# Substitutions in a minibinder against Lactococcus peptidase E

The starting design was a 72-residue helical minibinder modelled against peptidase E from Lactococcus.

Target: MKREKMRLILASAPEGKEKFIRQIEKWLGKSRADISVCLINEALAQSDDDCRWLLSAFSSLATTFGGKLTFANLRALSPEQLKTKMLGYDLIWCFGGYTNELLETFEKTGFSELLPKLLAGKIWVGSSAGACVLAKNYLGLLDFSISPHEKLTIFKENTYFLTDSAGLIVDNHEILLIENAV

Starting design: SQRENYQAFIPLMKLIIRALKRQGFTDDPDFKEMKKAFKKFTKAVDKGENPQKYFEQLIELAKRLSEALDKR

In silico complex, binder last:
Amino acid sequence: MKREKMRLILASAPEGKEKFIRQIEKWLGKSRADISVCLINEALAQSDDDCRWLLSAFSSLATTFGGKLTFANLRALSPEQLKTKMLGYDLIWCFGGYTNELLETFEKTGFSELLPKLLAGKIWVGSSAGACVLAKNYLGLLDFSISPHEKLTIFKENTYFLTDSAGLIVDNHEILLIENAV
Amino acid sequence: SQRENYQAFIPLMKLIIRALKRQGFTDDPDFKEMKKAFKKFTKAVDKGENPQKYFEQLIELAKRLSEALDKR
Repeated sequence: MKREKMRLILASAPEGKEKFIRQIEKWLGKSRADISVCLINEALAQSDDDCRWLLSAFSSLATTFGGKLTFANLRALSPEQLKTKMLGYDLIWCFGGYTNELLETFEKTGFSELLPKLLAGKIWVGSSAGACVLAKNYLGLLDFSISPHEKLTIFKENTYFLTDSAGLIVDNHEILLIENAV
Repeated sequence: SQRENYQAFIPLMKLIIRALKRQGFTDDPDFKEMKKAFKKFTKAVDKGENPQKYFEQLIELAKRLSEALDKR
């Protein structure tokens, strides 16, 4: 059975990380100043210290991609409208938060049914929950699981445990583990 | 389509403002400016006016406040 083509960056905190930004530039044949990004922020953090990382992540993205950053409103747009909007951008960046909240939103809005088709043609960057939501134990689009924000980077029990500086570059069938993305 | 983009930004900014309050930025001048710009942004979105200049202000203030938070 032929696997769908995918180009993914899956990390604890990929925002502003040079190795990931350079990989995106390589995939697109464009400099970061010319790359357009559609942002998903539906994973919503709880009212605790999680929101600190959101400020850092957003400011890093705004610095890197400038005026070509847009937001997807999964709750206000139909799957067809989302498809049309996202096809107009070079990549999709899914912020972190709570993975179960993100999954529930994807299923409730119909985005989970659209997503495999989008991934065949679009780069996906998943931060924390945005990486985990694709995993075997959530949407099942990956054959493995991801545990972000760990103390050590290791692969065991079919799970990538990733520190805040680590992530995966997935290029179709190849997985490259980046232990220190800066 | 551009209206949906700006509307999706509102929840993100609410979380950022909450996080900054919890980190003790209530009296910070840039934080006060961020709250002012956010109010104008949401008002422009609600009225169907172009909020772009307030969006750009919010991005710049987010950069400055992120740097200030890193120094603590």

The binder docked through its first and third helices. Its Phe9, Leu12, Ile16, Phe55 and Ile59 covered a hydrophobic patch around the target's Leu54, Leu55, Phe58 and Phe71, while its Asn5 and Ser66 hydrogen-bonded at the edges. All structures and binding changes here were computed, with none measured in the lab. Each variant was compared with the reference, the best design up to that point.

## Alanine 8 to isoleucine, phenylalanine 9 to isoleucine, phenylalanine 55 to histidine, leucine 65 to tyrosine

If these substitutions were made, binding would probably be compromised. The variant had no reliable placement and was dropped. The binder's Ala8, Phe9 and Phe55 had all rested on target Phe71, so that cluster may have been disrupted, though no single change could be blamed.

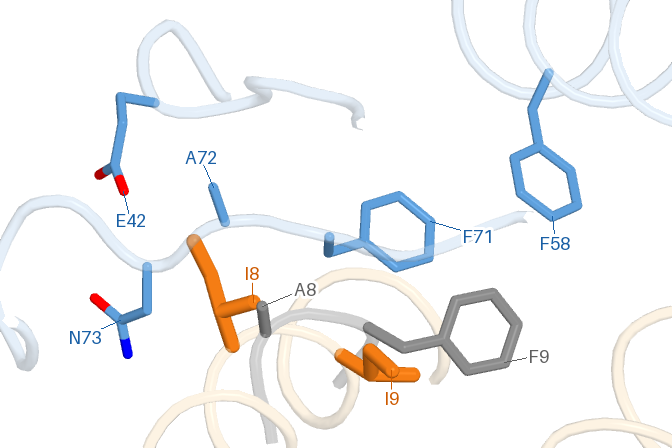
Alanine 8 and phenylalanine 9 to isoleucine near target Phe58, Phe71 and Asn73, with old side chains gray, new ones orange and target residues blue. Only one of the repeated predictions is pictured each time, with dashes for its possible hydrogen bonds; the text goes by what most predictions agree on, which may be fewer bonds.

## Alanine 62 to isoleucine

Following alanine 62 to isoleucine, predicted binding was about as strong as before. Isoleucine kept alanine's contact with target Phe58 and reached Ser59, suggesting spare room with little to gain from filling it. Alanine stayed.

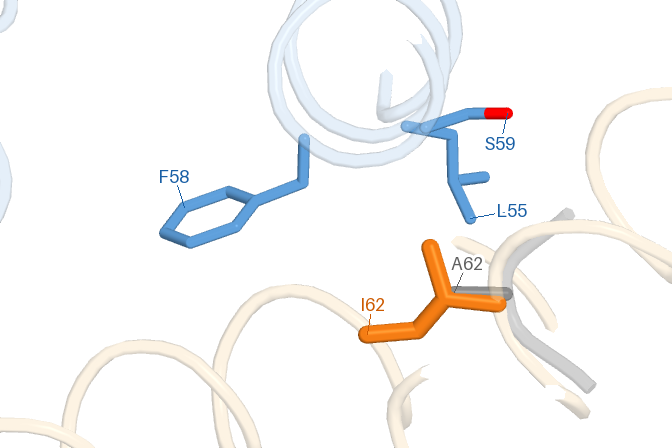
Alanine 62 to isoleucine, with target Leu55, Phe58 and Ser59.

## Phenylalanine 9 to aspartate

Phenylalanine 9 to aspartate made predicted binding much weaker, with no dependable pose, and was rejected. The ring had lain against target Phe58 and Phe71. A short, charged side chain probably could neither fill that space nor afford to shed its water there.

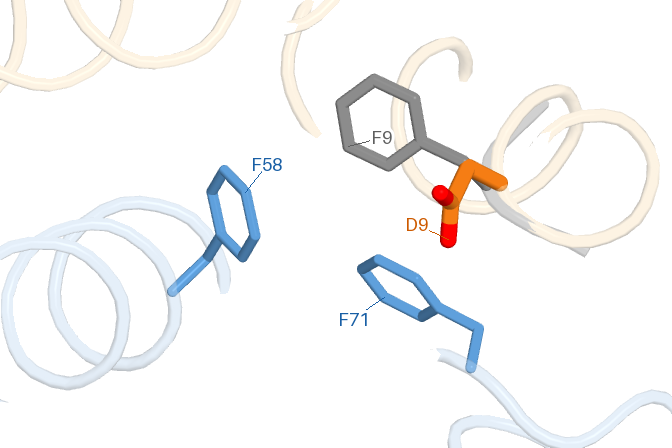
Phenylalanine 9 to aspartate, overlaid on the earlier pose, with target Phe58 and Phe71.

## Serine 66 to aspartate

If serine 66 were changed to aspartate, binding would probably be greatly improved. Aspartate kept serine's contact with target Leu55 and hydrogen bond to Ser59, and also packed against Ser56 and Ser59. A carboxylate is a strong hydrogen-bond acceptor, which plausibly suited this hydroxyl-bearing edge. Farther away, the binder's Glu4 reached target Ala76 and its Asn5 bonded to Lys85. This variant became the reference.

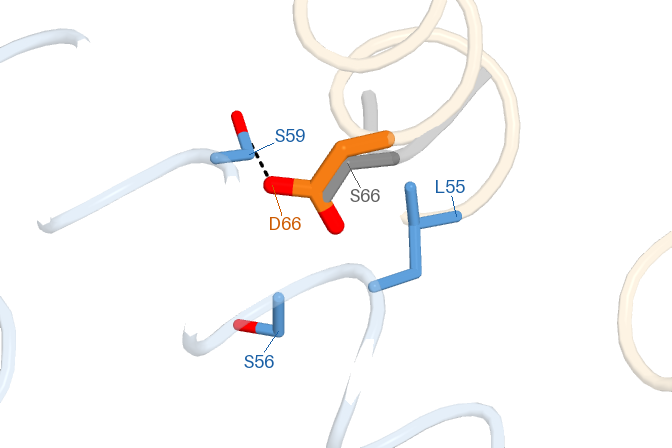
Serine 66 to aspartate, with target Leu55, Ser56 and Ser59.

## Alanine 8 to asparagine, leucine 12 to isoleucine, isoleucine 16 to phenylalanine, alanine 19 to lysine

Following these substitutions, modelled binding was far weaker, and the set was discarded. No convincing pose emerged. The binder's Leu12 and Ile16 had shared target Leu54 and Phe58, so reshaping both may have spoiled the fit, but the other changes could also have contributed.

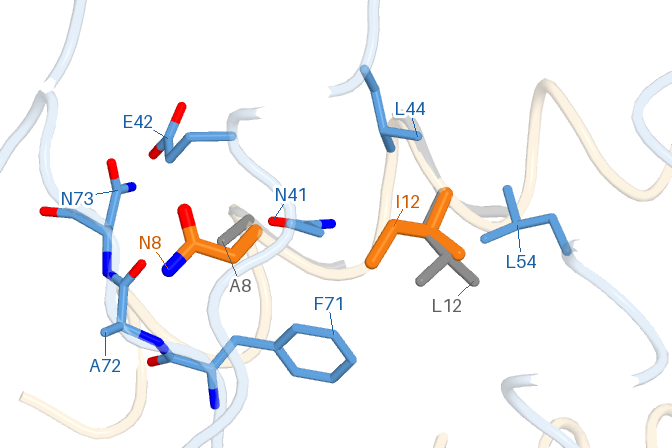
Leucine 12 to isoleucine and alanine 8 to asparagine, overlaid on the earlier pose, with target Asn41, Leu54 and Phe71.

## Glutamate 4 to methionine, leucine 12 to isoleucine, glutamine 23 to asparagine, aspartate 66 to proline

These substitutions made predicted binding much weaker and were not kept. Docking was uncertain, leaving several possible causes. Proline could distort the third helix and could not replace aspartate's bond to target Ser59, while the binder's central Leu12 was altered again.

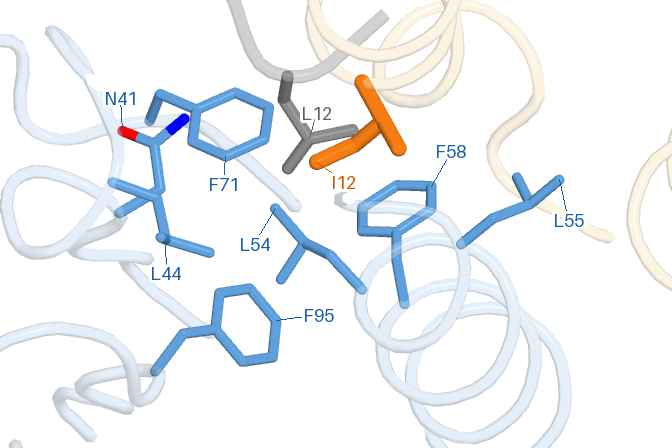
Leucine 12 to isoleucine, with target Leu44, Leu54, Phe58 and Phe95.

## Glutamine 7 to glutamate, alanine 8 to lysine, alanine 19 to valine, glutamine 23 to glutamate

If these substitutions were made, binding would probably be improved. The binder's Glu7 hydrogen-bonded to target Asn73, which glutamine had only grazed. Lys8 retained alanine's contacts and added a salt bridge to target Glu42, while Val19 extended from target Cys51 to Arg52. Glu23 lost glutamine's bond to target Asp50. Elsewhere, the binder's Glu4 paired with target Lys85.

Better charge matching may have helped, although no substitution was tested alone. All four entered the reference.

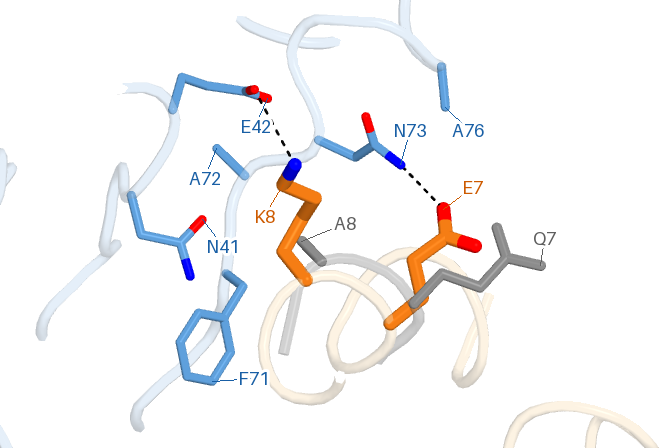
Alanine 8 to lysine and glutamine 7 to glutamate, with target Asn41, Glu42 and Asn73.

## Leucine 12 to phenylalanine

Following leucine 12 to phenylalanine, predicted binding fell sharply, so leucine stayed. The ring kept leucine's contacts with target Leu44, Leu54, Phe58 and Phe95 and added Asn41, but the binder's Ile16 lost Phe58. The extra bulk may have wedged the helix away.

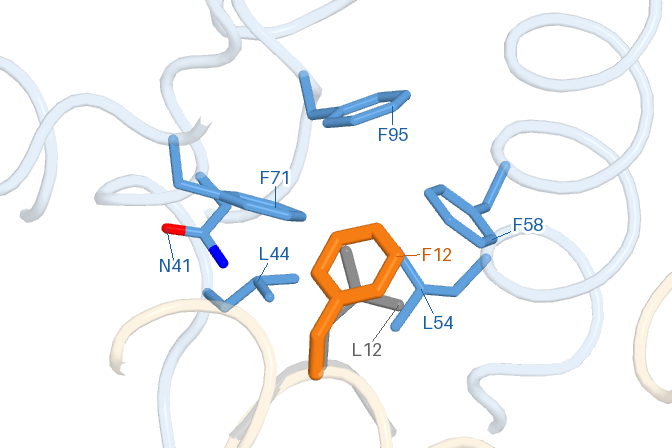
Leucine 12 to phenylalanine, with target Asn41, Leu44, Leu54, Phe58 and Phe95.

## Tyrosine 6 to asparagine

Tyrosine 6 to asparagine made modelled binding weaker and was dropped. Tyrosine had only brushed target Phe71, and asparagine made no lasting contact. However, the binder's neighbouring Asn5 lost its hydrogen bonds to target Thr70 and Phe71, suggesting that tyrosine helped position this end of the helix.

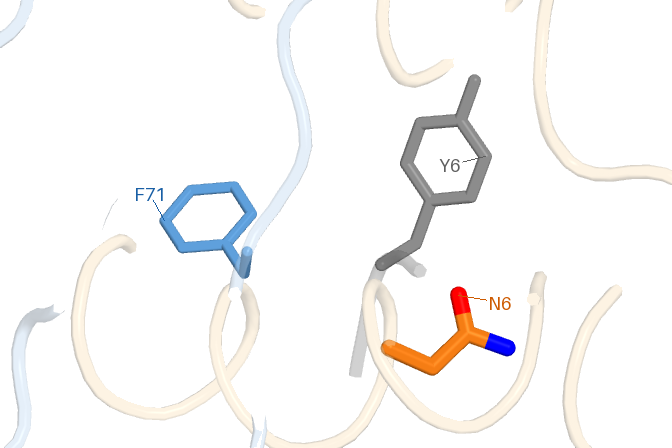
Tyrosine 6 to asparagine, with target Phe71.

## Lysine 63 to valine

If lysine 63 were changed to valine, binding would probably be largely untouched. Valine still met target Thr63 and also reached Ser59, so the charge seemed dispensable. Contacts shifted along the first helix without net benefit, and lysine was retained.

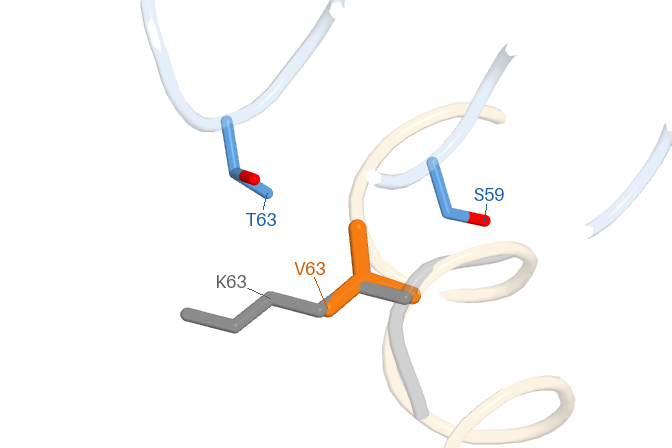
Lysine 63 to valine, with target Ser59 and Thr63.

## Isoleucine 59 to valine

Following isoleucine 59 to valine, the binder was predicted to bind about as strongly as before. Both side chains rested on target Phe58 and Ala62, so the extra methyl group apparently mattered little. The reference was unchanged.

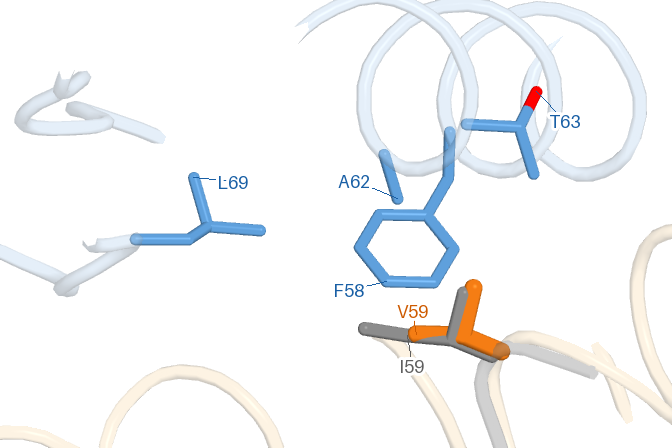
Isoleucine 59 to valine, with target Phe58 and Ala62.

## Glutamate 4 to proline, arginine 22 to lysine, phenylalanine 55 to glutamine, alanine 62 to phenylalanine

These substitutions made predicted binding far weaker and were discarded. The binder's positions 4 and 22 lost salt bridges to target Lys85 and Asp49. Its Gln55 traded packing on target Leu69 and Phe71 for a bond to Leu69's backbone, and its Asn5 lost its bonds to Thr70. New packing by Phe62 on target Leu55, Phe58 and Ser59 accompanied these losses, and the individual effects could not be separated.

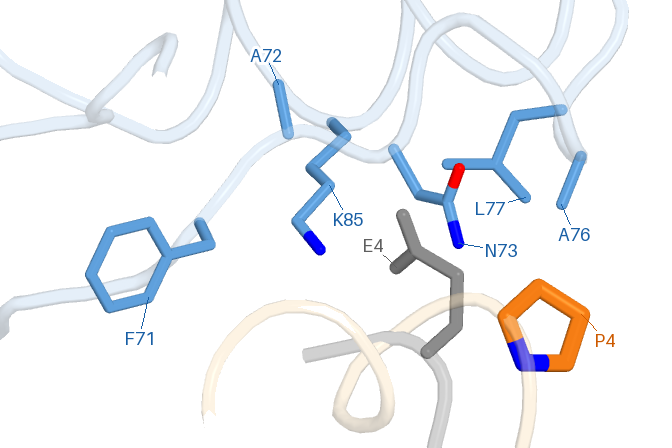
Glutamate 4 to proline, with target Asn73, Ala76, Leu77 and Lys85.

## Proline 11 to leucine, leucine 12 to arginine, lysine 14 to arginine, leucine 65 to valine

If these substitutions were made, binding would probably be severely compromised. The variant found no trustworthy pose and was rejected. Putting a charge into the hydrophobic site of the binder's Leu12 was a plausible cause, though it was not isolated.

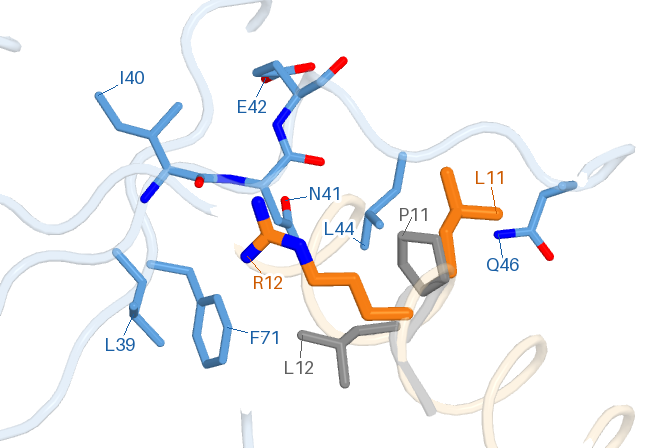
Leucine 12 to arginine and proline 11 to leucine, overlaid on the earlier pose, with target Asn41, Leu44 and Gln46.

## Asparagine 5 to serine

Following asparagine 5 to serine, predicted binding was about the same. Serine still hydrogen-bonded to target Thr70, Lys85 and the backbone of Phe71, so either small polar residue seemed adequate. Asparagine stayed.

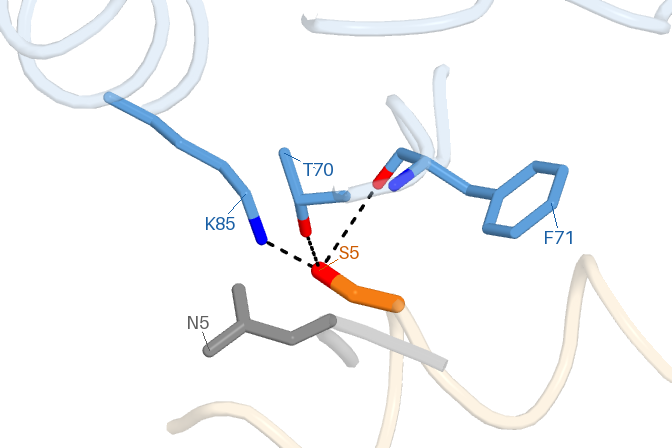
Asparagine 5 to serine, with target Thr70, Phe71 and Lys85.

## Phenylalanine 9 to tryptophan

Phenylalanine 9 to tryptophan made computed binding much weaker and was dropped. The binder no longer docked convincingly. Together with the aspartate result, this suggested that the site against target Phe58 and Phe71 needed the right size as well as hydrophobicity.

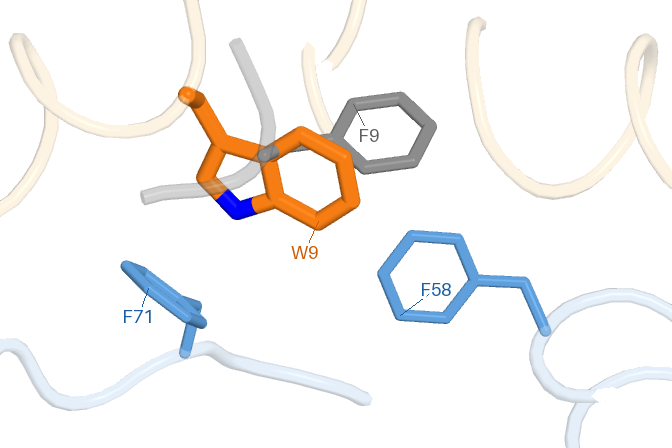
Phenylalanine 9 to tryptophan, with target Phe58 and Phe71.

## Proline 11 to glutamate

If proline 11 were changed to glutamate, binding would probably be badly compromised, so proline stayed. Its backbone bond to target Gln46 disappeared, as did the salt bridge from the binder's Glu4 to target Lys85. The Gln46 bond had also vanished harmlessly with valine 63, so contacts did not fully explain the drop. Proline may have shaped the helix.

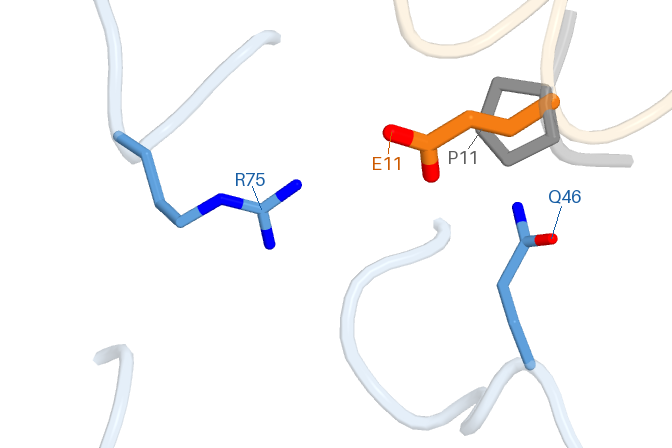
Proline 11 to glutamate, with target Gln46 and Arg75.

## Glutamate 4 to aspartate, leucine 12 to valine, leucine 15 to isoleucine, alanine 62 to valine

Following these substitutions, predicted binding was about as strong as before, and none was adopted. The binder's Val12 retained only target Leu54, its Ile15 lost Leu44 and Gln46, and its Asp4 lost the Lys85 salt bridge. Its Val62 settled against target Ser59. The thinner packing was tolerated in this combination, for reasons the contacts left unclear.

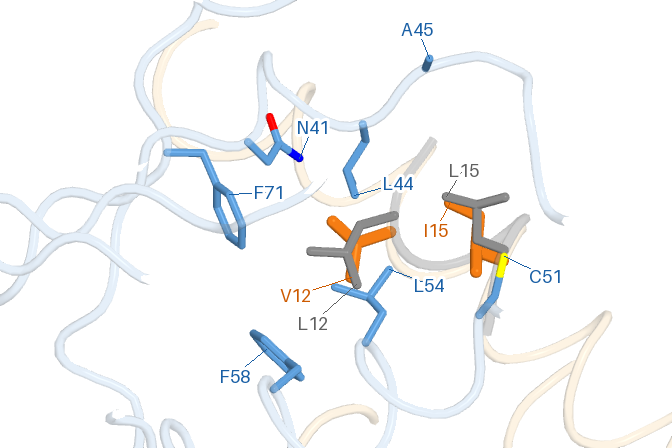
Leucine 15 to isoleucine and leucine 12 to valine, with target Leu44, Cys51, Leu54 and Phe58.

## The final design and what the target favors

The best design carried Glu7, Lys8, Val19, Glu23 and Asp66. It had a confidently modelled interface and was predicted to bind far better than the start.

Final design: SQRENYEKFIPLMKLIIRVLKREGFTDDPDFKEMKKAFKKFTKAVDKGENPQKYFEQLIELAKRLDEALDKR

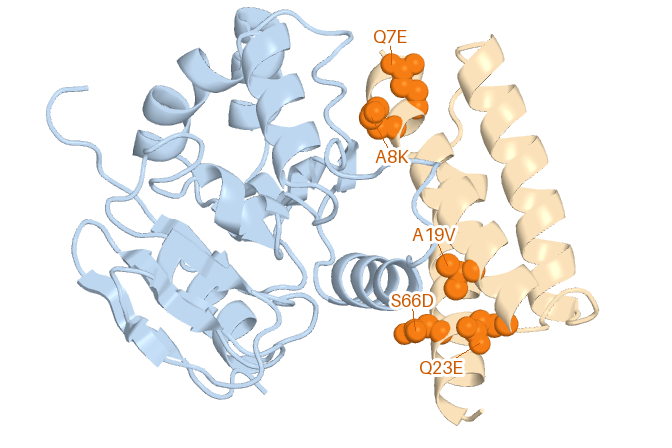
The final complex, with the target pale blue, the binder pale orange and side chains that differ from the start as orange spheres.

The predictions favored a closely fitted hydrophobic core: phenylalanine at binder position 9 against target Phe58 and Phe71, and a modest aliphatic residue at 12, supported by the binder's Leu15, Ile16, Phe55 and isoleucine or valine at 59.

Around that core, they favored aspartate at binder position 66 beside target Ser56 and Ser59, and a small hydrogen-bonding residue at 5 facing target Thr70. The binder's Glu7 and Lys8, facing target Asn73 and Glu42, helped as part of a set with Val19 and Glu23. Binder positions 62 and 63 tolerated branched aliphatic residues without gain.

The predictions argued against charge or extra bulk at binder position 9, an aromatic ring at 12, glutamate in place of Pro11, and asparagine in place of Tyr6, even though that tyrosine hardly met the target.